# Substitutions in a minibinder against AtsE

The target was AtsE from Novosphingobium aromaticivorans.

Target sequence: MLIPHGTVIAIIDGKNWQLWRNAGNEAAPELAELPTPQLEEHNHGSGGRHYSSAGNPAGHQLDEDAHAAAVASWLNGEVQAHRIEQLVVIAAPRTLGELRHHYNKGTERATIRELSKDLIGRQPDEIIAALRAK

Starting binder sequence: MSPAEREARLRELRRLFERHEGKGKQKEYLAEYNRKAAELRAANGGRELTAEQQNALFEDYRRKIDEAVDRFVAENQ

A model of the two together, with the target as the first chain:
Amino acid sequence: MLIPHGTVIAIIDGKNWQLWRNAGNEAAPELAELPTPQLEEHNHGSGGRHYSSAGNPAGHQLDEDAHAAAVASWLNGEVQAHRIEQLVVIAAPRTLGELRHHYNKGTERATIRELSKDLIGRQPDEIIAALRAK
Amino acid sequence: MSPAEREARLRELRRLFERHEGKGKQKEYLAEYNRKAAELRAANGGRELTAEQQNALFEDYRRKIDEAVDRFVAENQ
Repeated sequence: MLIPHGTVIAIIDGKNWQLWRNAGNEAAPELAELPTPQLEEHNHGSGGRHYSSAGNPAGHQLDEDAHAAAVASWLNGEVQAHRIEQLVVIAAPRTLGELRHHYNKGTERATIRELSKDLIGRQPDEIIAALRAK
Repeated sequence: MSPAEREARLRELRRLFERHEGKGKQKEYLAEYNRKAAELRAANGGRELTAEQQNALFEDYRRKIDEAVDRFVAENQ
């Protein structure tokens, strides 16, 4: 895959996320890691109390789904504000599926590729190589 | 002007910003963000930033970028 100039690459796992931007051209990508905010978690059934899922596998999935929803909601806002025009999303299949449930139409249109991999913490050359692989 | 026309104009002006102010301003403010984050981590004894610290740095970075875009738009109309 060619990576257009200005493309934002979001890498999401169950609890963390990273953003990169291609500041180079398609032939010579140059990824710069972008700042992210700490996303807010919500537990709608607790009257504002935090929900802890430590040691409970079903609760861990709910926490991971909430994280994916928060990331998608944030991306929706960035696309609506025209801060993101072209988006690549890299996450494991379950996280990709959960993200898709929360995208608005703008984010769906802005997403030029999804890659089913866990690449949190990888270096720019590793990310570029993964996107260039078939 | 319709909402769709305003959105198209904003997208065009942001593309122009990236090409003209492009790597310069964005690199400058990103480098500043990274320096401040490193300073805060050192002050924390090498620990990760708190959510409050992270969000404050993010908001400062975002404000500077948005202001640079707005200034570029005003200068290039």

All structures were predicted, and whether a substitution strengthened, weakened or maintained binding was decided by computation, not by measurement.

## Step 1: Glu7Val

Glu7Val made the binder far inferior to the starting design by the score. Glu7, in the binder's first helix, had rested against the target's His82, whereas the valine variant could not be placed on the target with confidence. A short, branched side chain may have reached the histidine poorly or sat badly in the helix, but there were no reliable new contacts to confirm either idea.

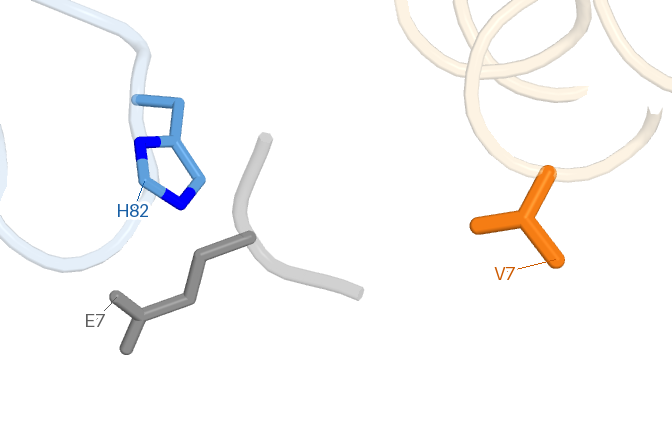
Glu7Val near target His82, overlaid on the earlier pose, with the old side chain in gray, the new one in orange and the target in blue. Throughout, dashed lines are the polar contacts of just the one model drawn; a bond that most other predictions lack is treated as absent in the text.

## Step 2: Glu7Leu, Leu10Gln, Lys23Tyr, Phe58Trp

Together, Glu7Leu, Leu10Gln, Lys23Tyr and Phe58Trp scored as far inferior and were dropped. In the binder's second helix, Trp58 kept phenylalanine's contacts with target Pro35, Thr36, Pro37 and Trp74, and added a hydrogen bond to the Pro35 backbone. Binder Tyr23 lay against target Ala23 and hydrogen-bonded to target Glu30, while position 10 still had no regular partner.

However, binder positions 7 and 14 both left target His82, and binder Asp66 lost its salt bridge to target Arg83. Loosening this loop may have outweighed the new hydrogen bonds.

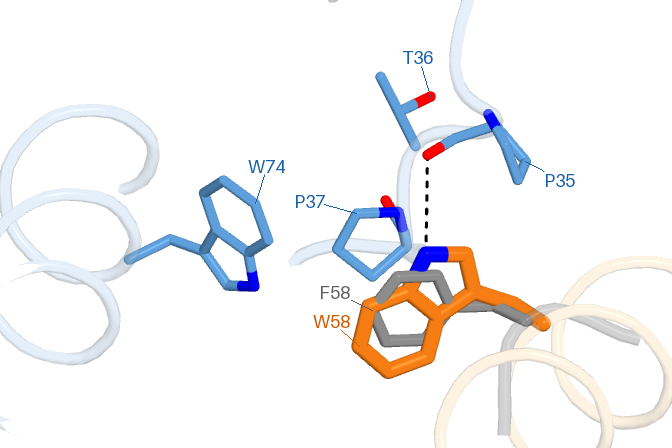
Phe58Trp with target Pro35, Thr36, Pro37 and Trp74.

## Step 3: Leu10Gln, Arg14Asp, Lys23Trp, Asp66Trp

The starting design remained far superior by the score to a variant carrying Leu10Gln, Arg14Asp, Lys23Trp and Asp66Trp. Binder Arg14 had leaned on target His82, and binder Asp66 had paired with target Arg83; the other two positions had made little or no contact. No dependable complex emerged. Reversing one charge and removing another beside the same target loop was a plausible cause, though neither change was isolated.

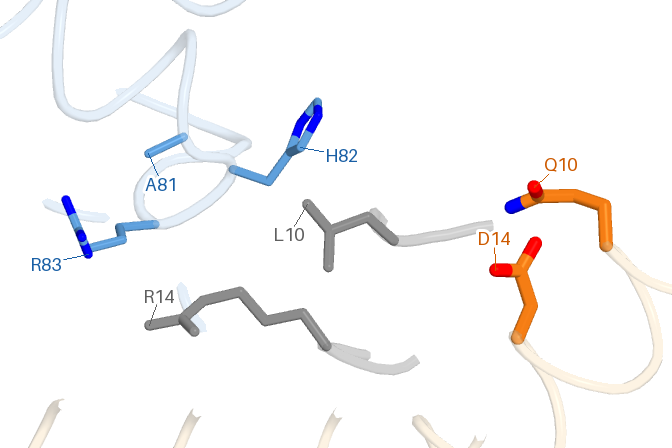
Arg14Asp and Leu10Gln overlaid on the earlier pose, with target Ala81, His82 and Arg83.

## Step 4: Leu30Met

Leu30Met was superior by the score and became the working design. Leucine at this first-helix position had touched only Pro35 of the target. Methionine kept that contact and also reached the target's Glu33 and Leu34, where a strand runs into a loop. Its longer, unbranched side chain probably adapted more easily to this stretch while still offering the proline a nonpolar surface.

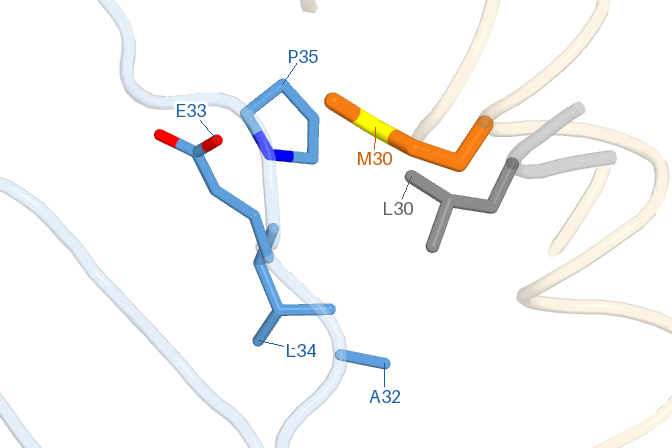
Leu30Met with target Ala32, Glu33, Leu34 and Pro35.

## Step 5: Tyr61Gln

With Tyr61Gln, the score marked the binder as far inferior, so tyrosine stayed. From the second helix, Tyr61 had packed against target Pro35; with glutamine, the binder's placement became uncertain. Aromatic rings make good partners for proline rings, and a flexible, polar amide presumably could not supply the same broad face.

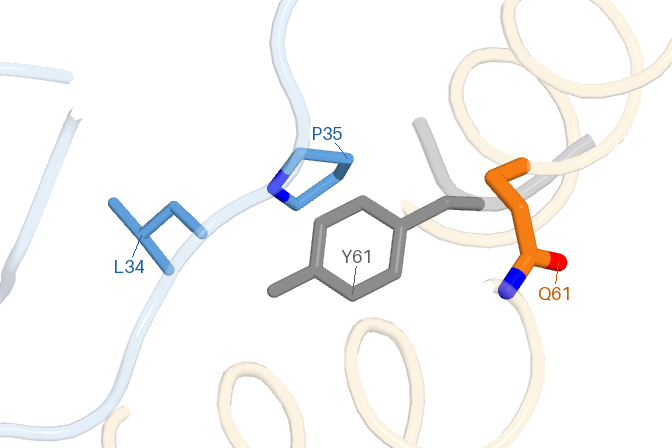
Tyr61Gln overlaid on the earlier pose, with target Leu34 and Pro35.

## Step 6: Tyr33Met

Tyr33Met also proved far inferior by the score and was discarded. Binder Tyr33 had met target Pro35 from the first helix, and its replacement left no trustworthy model of the complex. Since methionine is itself nonpolar, the result suggested that this position depended on the shape and rigidity of the ring as well as on hydrophobicity.

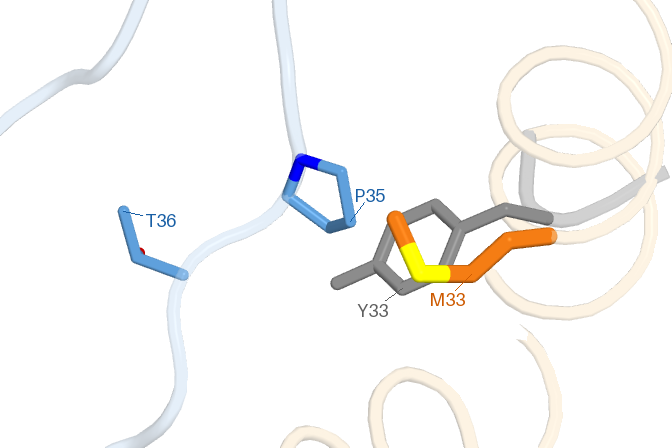
Tyr33Met overlaid on the earlier pose, with target Pro35 and Thr36.

## Step 7: Arg11Thr, Arg15His, Lys23Tyr, Tyr61Met

Combining Arg11Thr, Arg15His, Lys23Tyr and Tyr61Met gave a far inferior score, and none was kept. In the working design, Arg15 and Lys23 formed salt bridges to the target's Glu85 and Glu30, respectively, while binder Arg11 touched target His82 and binder Tyr61 covered target Pro35. The variant could not be positioned reliably. Losing positive charges opposite the glutamates, or the ring beside the proline, could each have contributed.

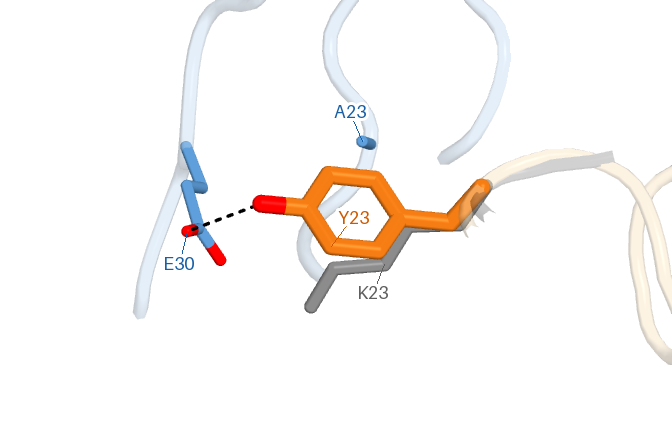
Lys23Tyr with target Ala23 and Glu30.

## Step 8: Lys23Arg, Gln26Tyr, Met30Arg

Lys23Arg, Gln26Tyr and Met30Arg produced a design superior by the score, and all three were carried forward. Binder Arg23 preserved the salt bridge to target Glu30 and added a hydrogen bond to the backbone of target Ala23. Binder Tyr26 lay against target Arg21, giving up glutamine's hydrogen bond to that residue and its contact with target Leu34.

Binder Arg30 stayed on target Pro35 and hydrogen-bonded to the backbone of the preceding Glu33 and Leu34. Arginine's several donors suit exposed backbone carbonyls, which may have helped, but this step alone could not divide the credit.

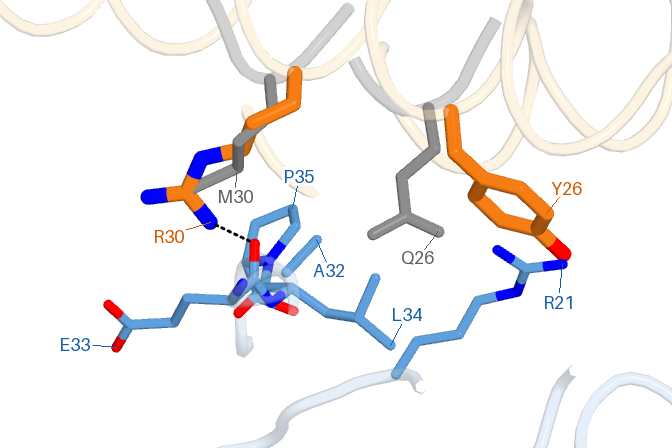
Met30Arg and Gln26Tyr with target Arg21 and the stretch from Ala32 to Pro35.

## Step 9: Leu10Val, Glu52Gln, Phe58Leu, Arg62Ala

A variant with Leu10Val, Glu52Gln, Phe58Leu and Arg62Ala came out far inferior by the score and was set aside. Binder Leu10 and Glu52 had lacked consistent partners, so suspicion fell on the other two. Binder Phe58 had spanned target Pro35 to Pro37 and Trp74, while binder Arg62 had paired with target Glu78 and lain along target Arg83. Shrinking both probably stripped the second helix of much of its hold, although the new complex was too uncertain to interpret.

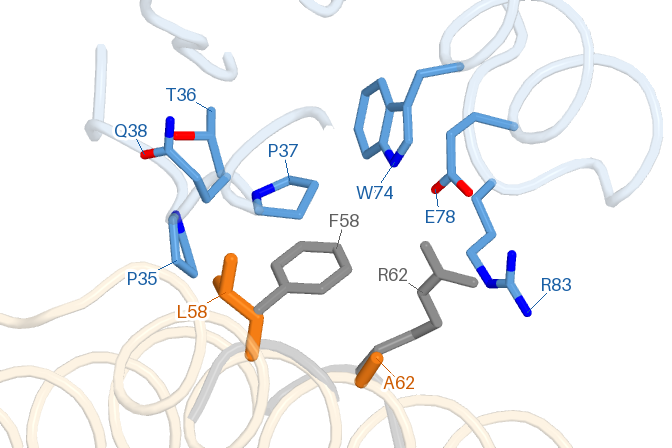
Phe58Leu and Arg62Ala overlaid on the earlier pose, with target Pro35 to Gln38, Trp74, Glu78 and Arg83.

## Step 10: Tyr26Gln

The reversion Tyr26Gln was inferior by the score, leaving Tyr26 in the working design. Glutamine still packed against target Arg21 and even restored a hydrogen bond to it. This comparison isolated one substitution from step 8 and showed that the tyrosine mattered in its own right, perhaps because a broad aromatic surface was worth more here than a hydrogen bond competing with water.

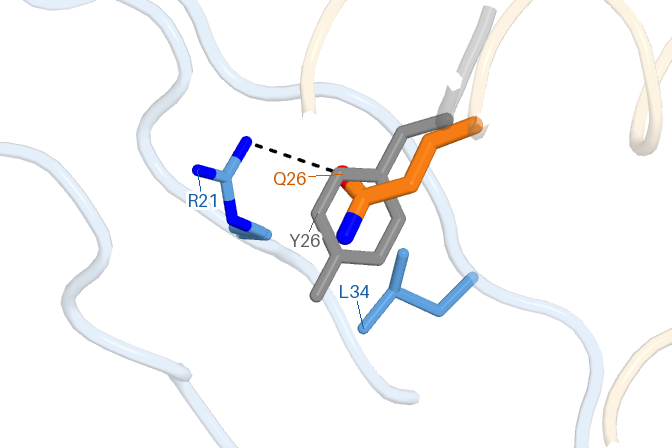
Tyr26Gln with target Arg21 and Leu34.

## Step 11: Glu18Gln, Asn55Thr, Arg62Tyr

Glu18Gln, Asn55Thr and Arg62Tyr were rejected as far inferior by the score. Binder Glu18 and Arg62 had made salt bridges to target Arg21 and Glu78, respectively, and binder Asn55 had hydrogen-bonded to the backbone of target Gln38. The prediction settled on no convincing arrangement for the variant. Neutral replacements could not preserve the ion pairs, and threonine may have lacked asparagine's reach, but their separate costs remained unknown.

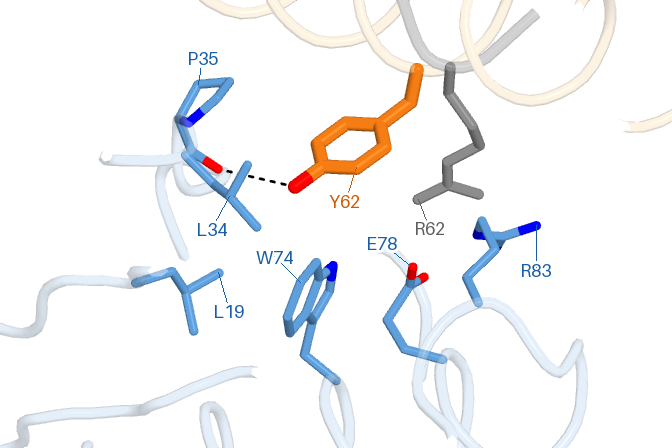
Arg62Tyr with target Leu19, Leu34, Pro35, Trp74, Glu78 and Arg83.

## Step 12: Arg11Asn

By the score, Arg11Asn was inferior, and arginine was retained. Binder Arg11 had both touched target His82 and formed a salt bridge with target Glu85; the shorter, neutral asparagine kept only the histidine contact. Elsewhere, binder Glu7 gained a hydrogen bond to that histidine, and binder Arg23 lost its bond to the backbone of target Ala23. The missing positive charge near target Glu85 seemed the simplest explanation.

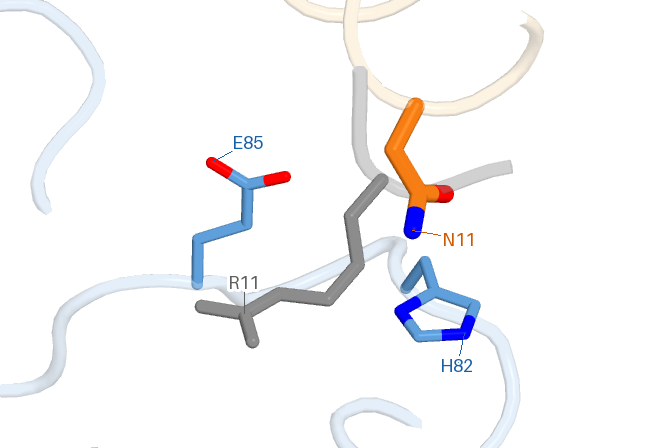
Arg11Asn with target His82 and Glu85.

## Step 13: Phe58Asp, Tyr61Ala, Arg62Phe

Introducing Phe58Asp, Tyr61Ala and Arg62Phe left the binder far inferior by the score, and the working design stood. These second-helix substitutions removed two rings from around target Pro35, along with the charge that had paired with target Glu78. No credible binding geometry was found. Aspartate would probably be costly to bury against the target's prolines and Trp74, and the new ring at binder position 62 evidently did not compensate.

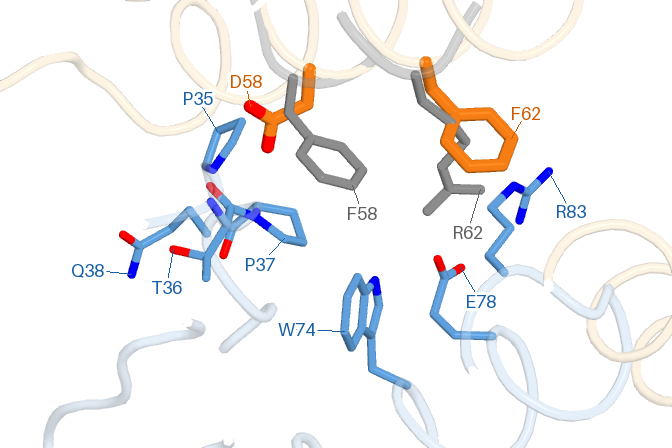
Arg62Phe and Phe58Asp overlaid on the earlier pose, with target Pro35 to Gln38, Trp74, Glu78 and Arg83.

## Step 14: Glu18Arg, Arg30Leu, Tyr61His

The set Glu18Arg, Arg30Leu and Tyr61His scored as inferior and was not adopted. Reversing the charge at binder position 18 removed the salt bridge to target Arg21, leaving a backbone hydrogen bond there, and the new arginine reached target His82 and Arg83. Binder Leu30 and His61 both still touched target Pro35, but leucine could not make arginine's hydrogen bonds to the target backbone.

The binder also shifted: its Arg19 gained a backbone hydrogen bond with target His5, its Arg11 and Arg14 no longer packed against target His82, and its Arg23 lost the hydrogen bond to target Ala23. Repulsion between binder Arg18 and target Arg21 may have encouraged the movement.

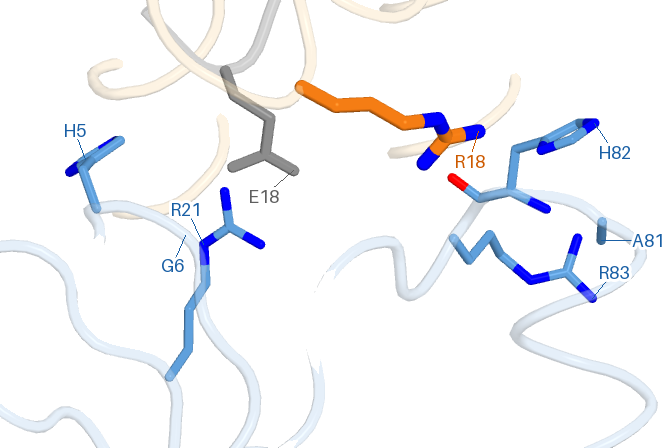
Glu18Arg with target His5, Arg21, His82 and Arg83.

## Step 15: Glu7Leu, Arg11Asn, Arg14Gln, Asp66Tyr

Glu7Leu, Arg11Asn, Arg14Gln and Asp66Tyr together were far inferior by the score and went no further. Binder Glu7 had only grazed target His82, but both arginines had packed against it, with Arg14 also bonding to its backbone. Binder Arg11 and Asp66 had supplied salt bridges to target Glu85 and Arg83, respectively. The variant had no well-defined placement, plausibly because so many partners of one target loop changed at once.

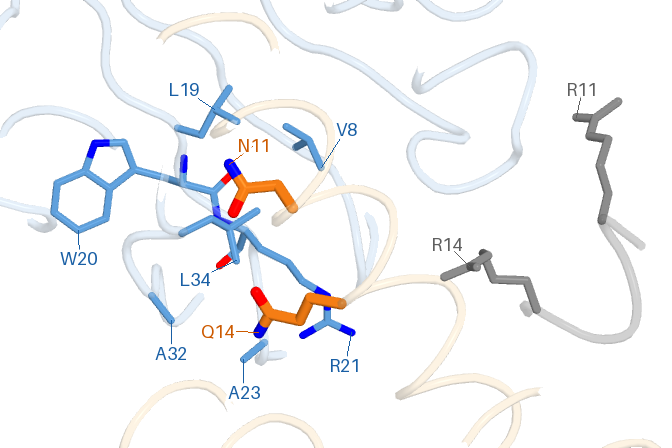
Arg14Gln and Arg11Asn overlaid on the earlier pose, with target residues including Leu19, Trp20 and Arg21.

## Step 16: Leu10Tyr, Glu18Trp, Arg23Lys, Arg30Met

With Leu10Tyr, Glu18Trp, Arg23Lys and Arg30Met, the binder was superior by the score and became the working design. Binder Tyr10 reached target His82, which leucine had not engaged, and binder Trp18 packed against target Arg21 in place of glutamate's salt bridge, possibly through a cation–π interaction. Binder Lys23 and Met30 gave up the arginines' hydrogen bonds to the target backbone but kept hold of target Glu30 and Pro35, respectively.

Nearby, binder Glu7 gained a hydrogen bond to target His82, binder Arg19 met target His5, and binder Tyr26 moved from the target's Arg21 to its Ala32. The added aromatic packing may have outweighed the lost polar contacts, though neither new ring was tested alone.

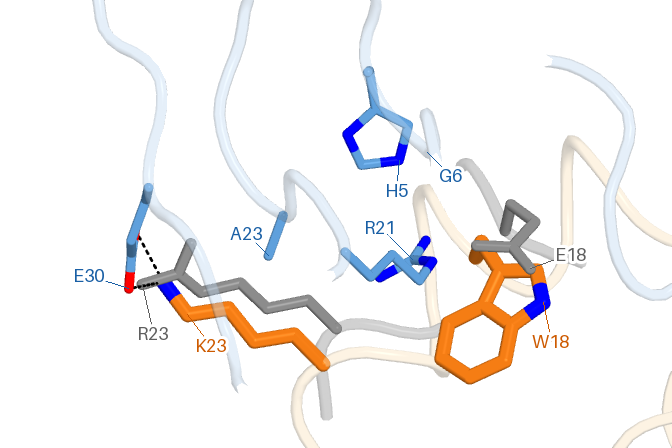
Arg23Lys and Glu18Trp with target His5, Gly6, Arg21, Ala23 and Glu30.

## The resulting design

The best design overall came from step 16: MSPAEREARYRELRRLFWRHEGKGKYKEYMAEYNRKAAELRAANGGRELTAEQQNALFEDYRRKIDEAVDRFVAENQ

It differed from the start by Leu10Tyr, Glu18Trp, Gln26Tyr and Leu30Met. By the score it was far superior to the starting binder, and its interface was predicted with confidence.

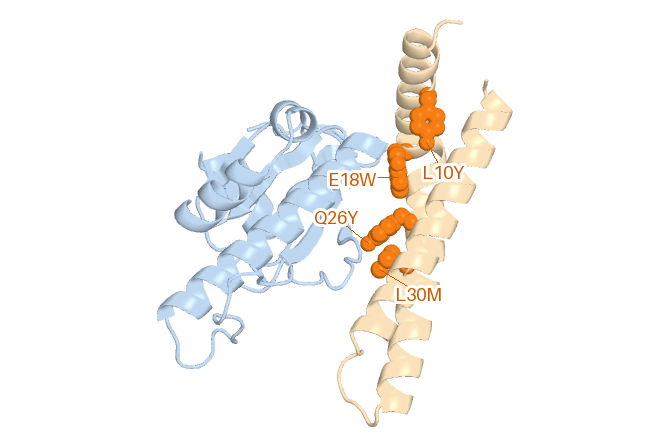
The whole final complex, with the target in pale blue, the binder in pale orange and the side chains that differ from the start as orange spheres.

## What the predictions favored against AtsE

Around the target's Pro35 loop and Trp74, the predictions favored aromatic rings at binder positions 33, 58 and 61, with the clearest evidence for Tyr33 and Tyr61. Binder Gln54 and Asn55 added hydrogen bonds to that loop's backbone. Position 30 did best with a long, flexible side chain, methionine or arginine. Along the target's strands, tyrosine was preferred to glutamine at binder position 26, and target Arg21 accepted either glutamate or tryptophan at binder position 18.

Target His82 was best surrounded by binder Glu7, Tyr10, Arg11 and Arg14. Complementary charges completed the interface: binder arginines 11 and 15 near target Glu85, lysine or arginine 23 opposite target Glu30, binder Arg62 opposite target Glu78, and binder Asp66 opposite target Arg83.

The predictions argued against removing the rings around target Pro35, shortening the arginines beside target His82, or stripping several salt bridges at once. They also gave no reason to pursue an extra hydrogen bond at the expense of established packing, since several inferior variants gained one.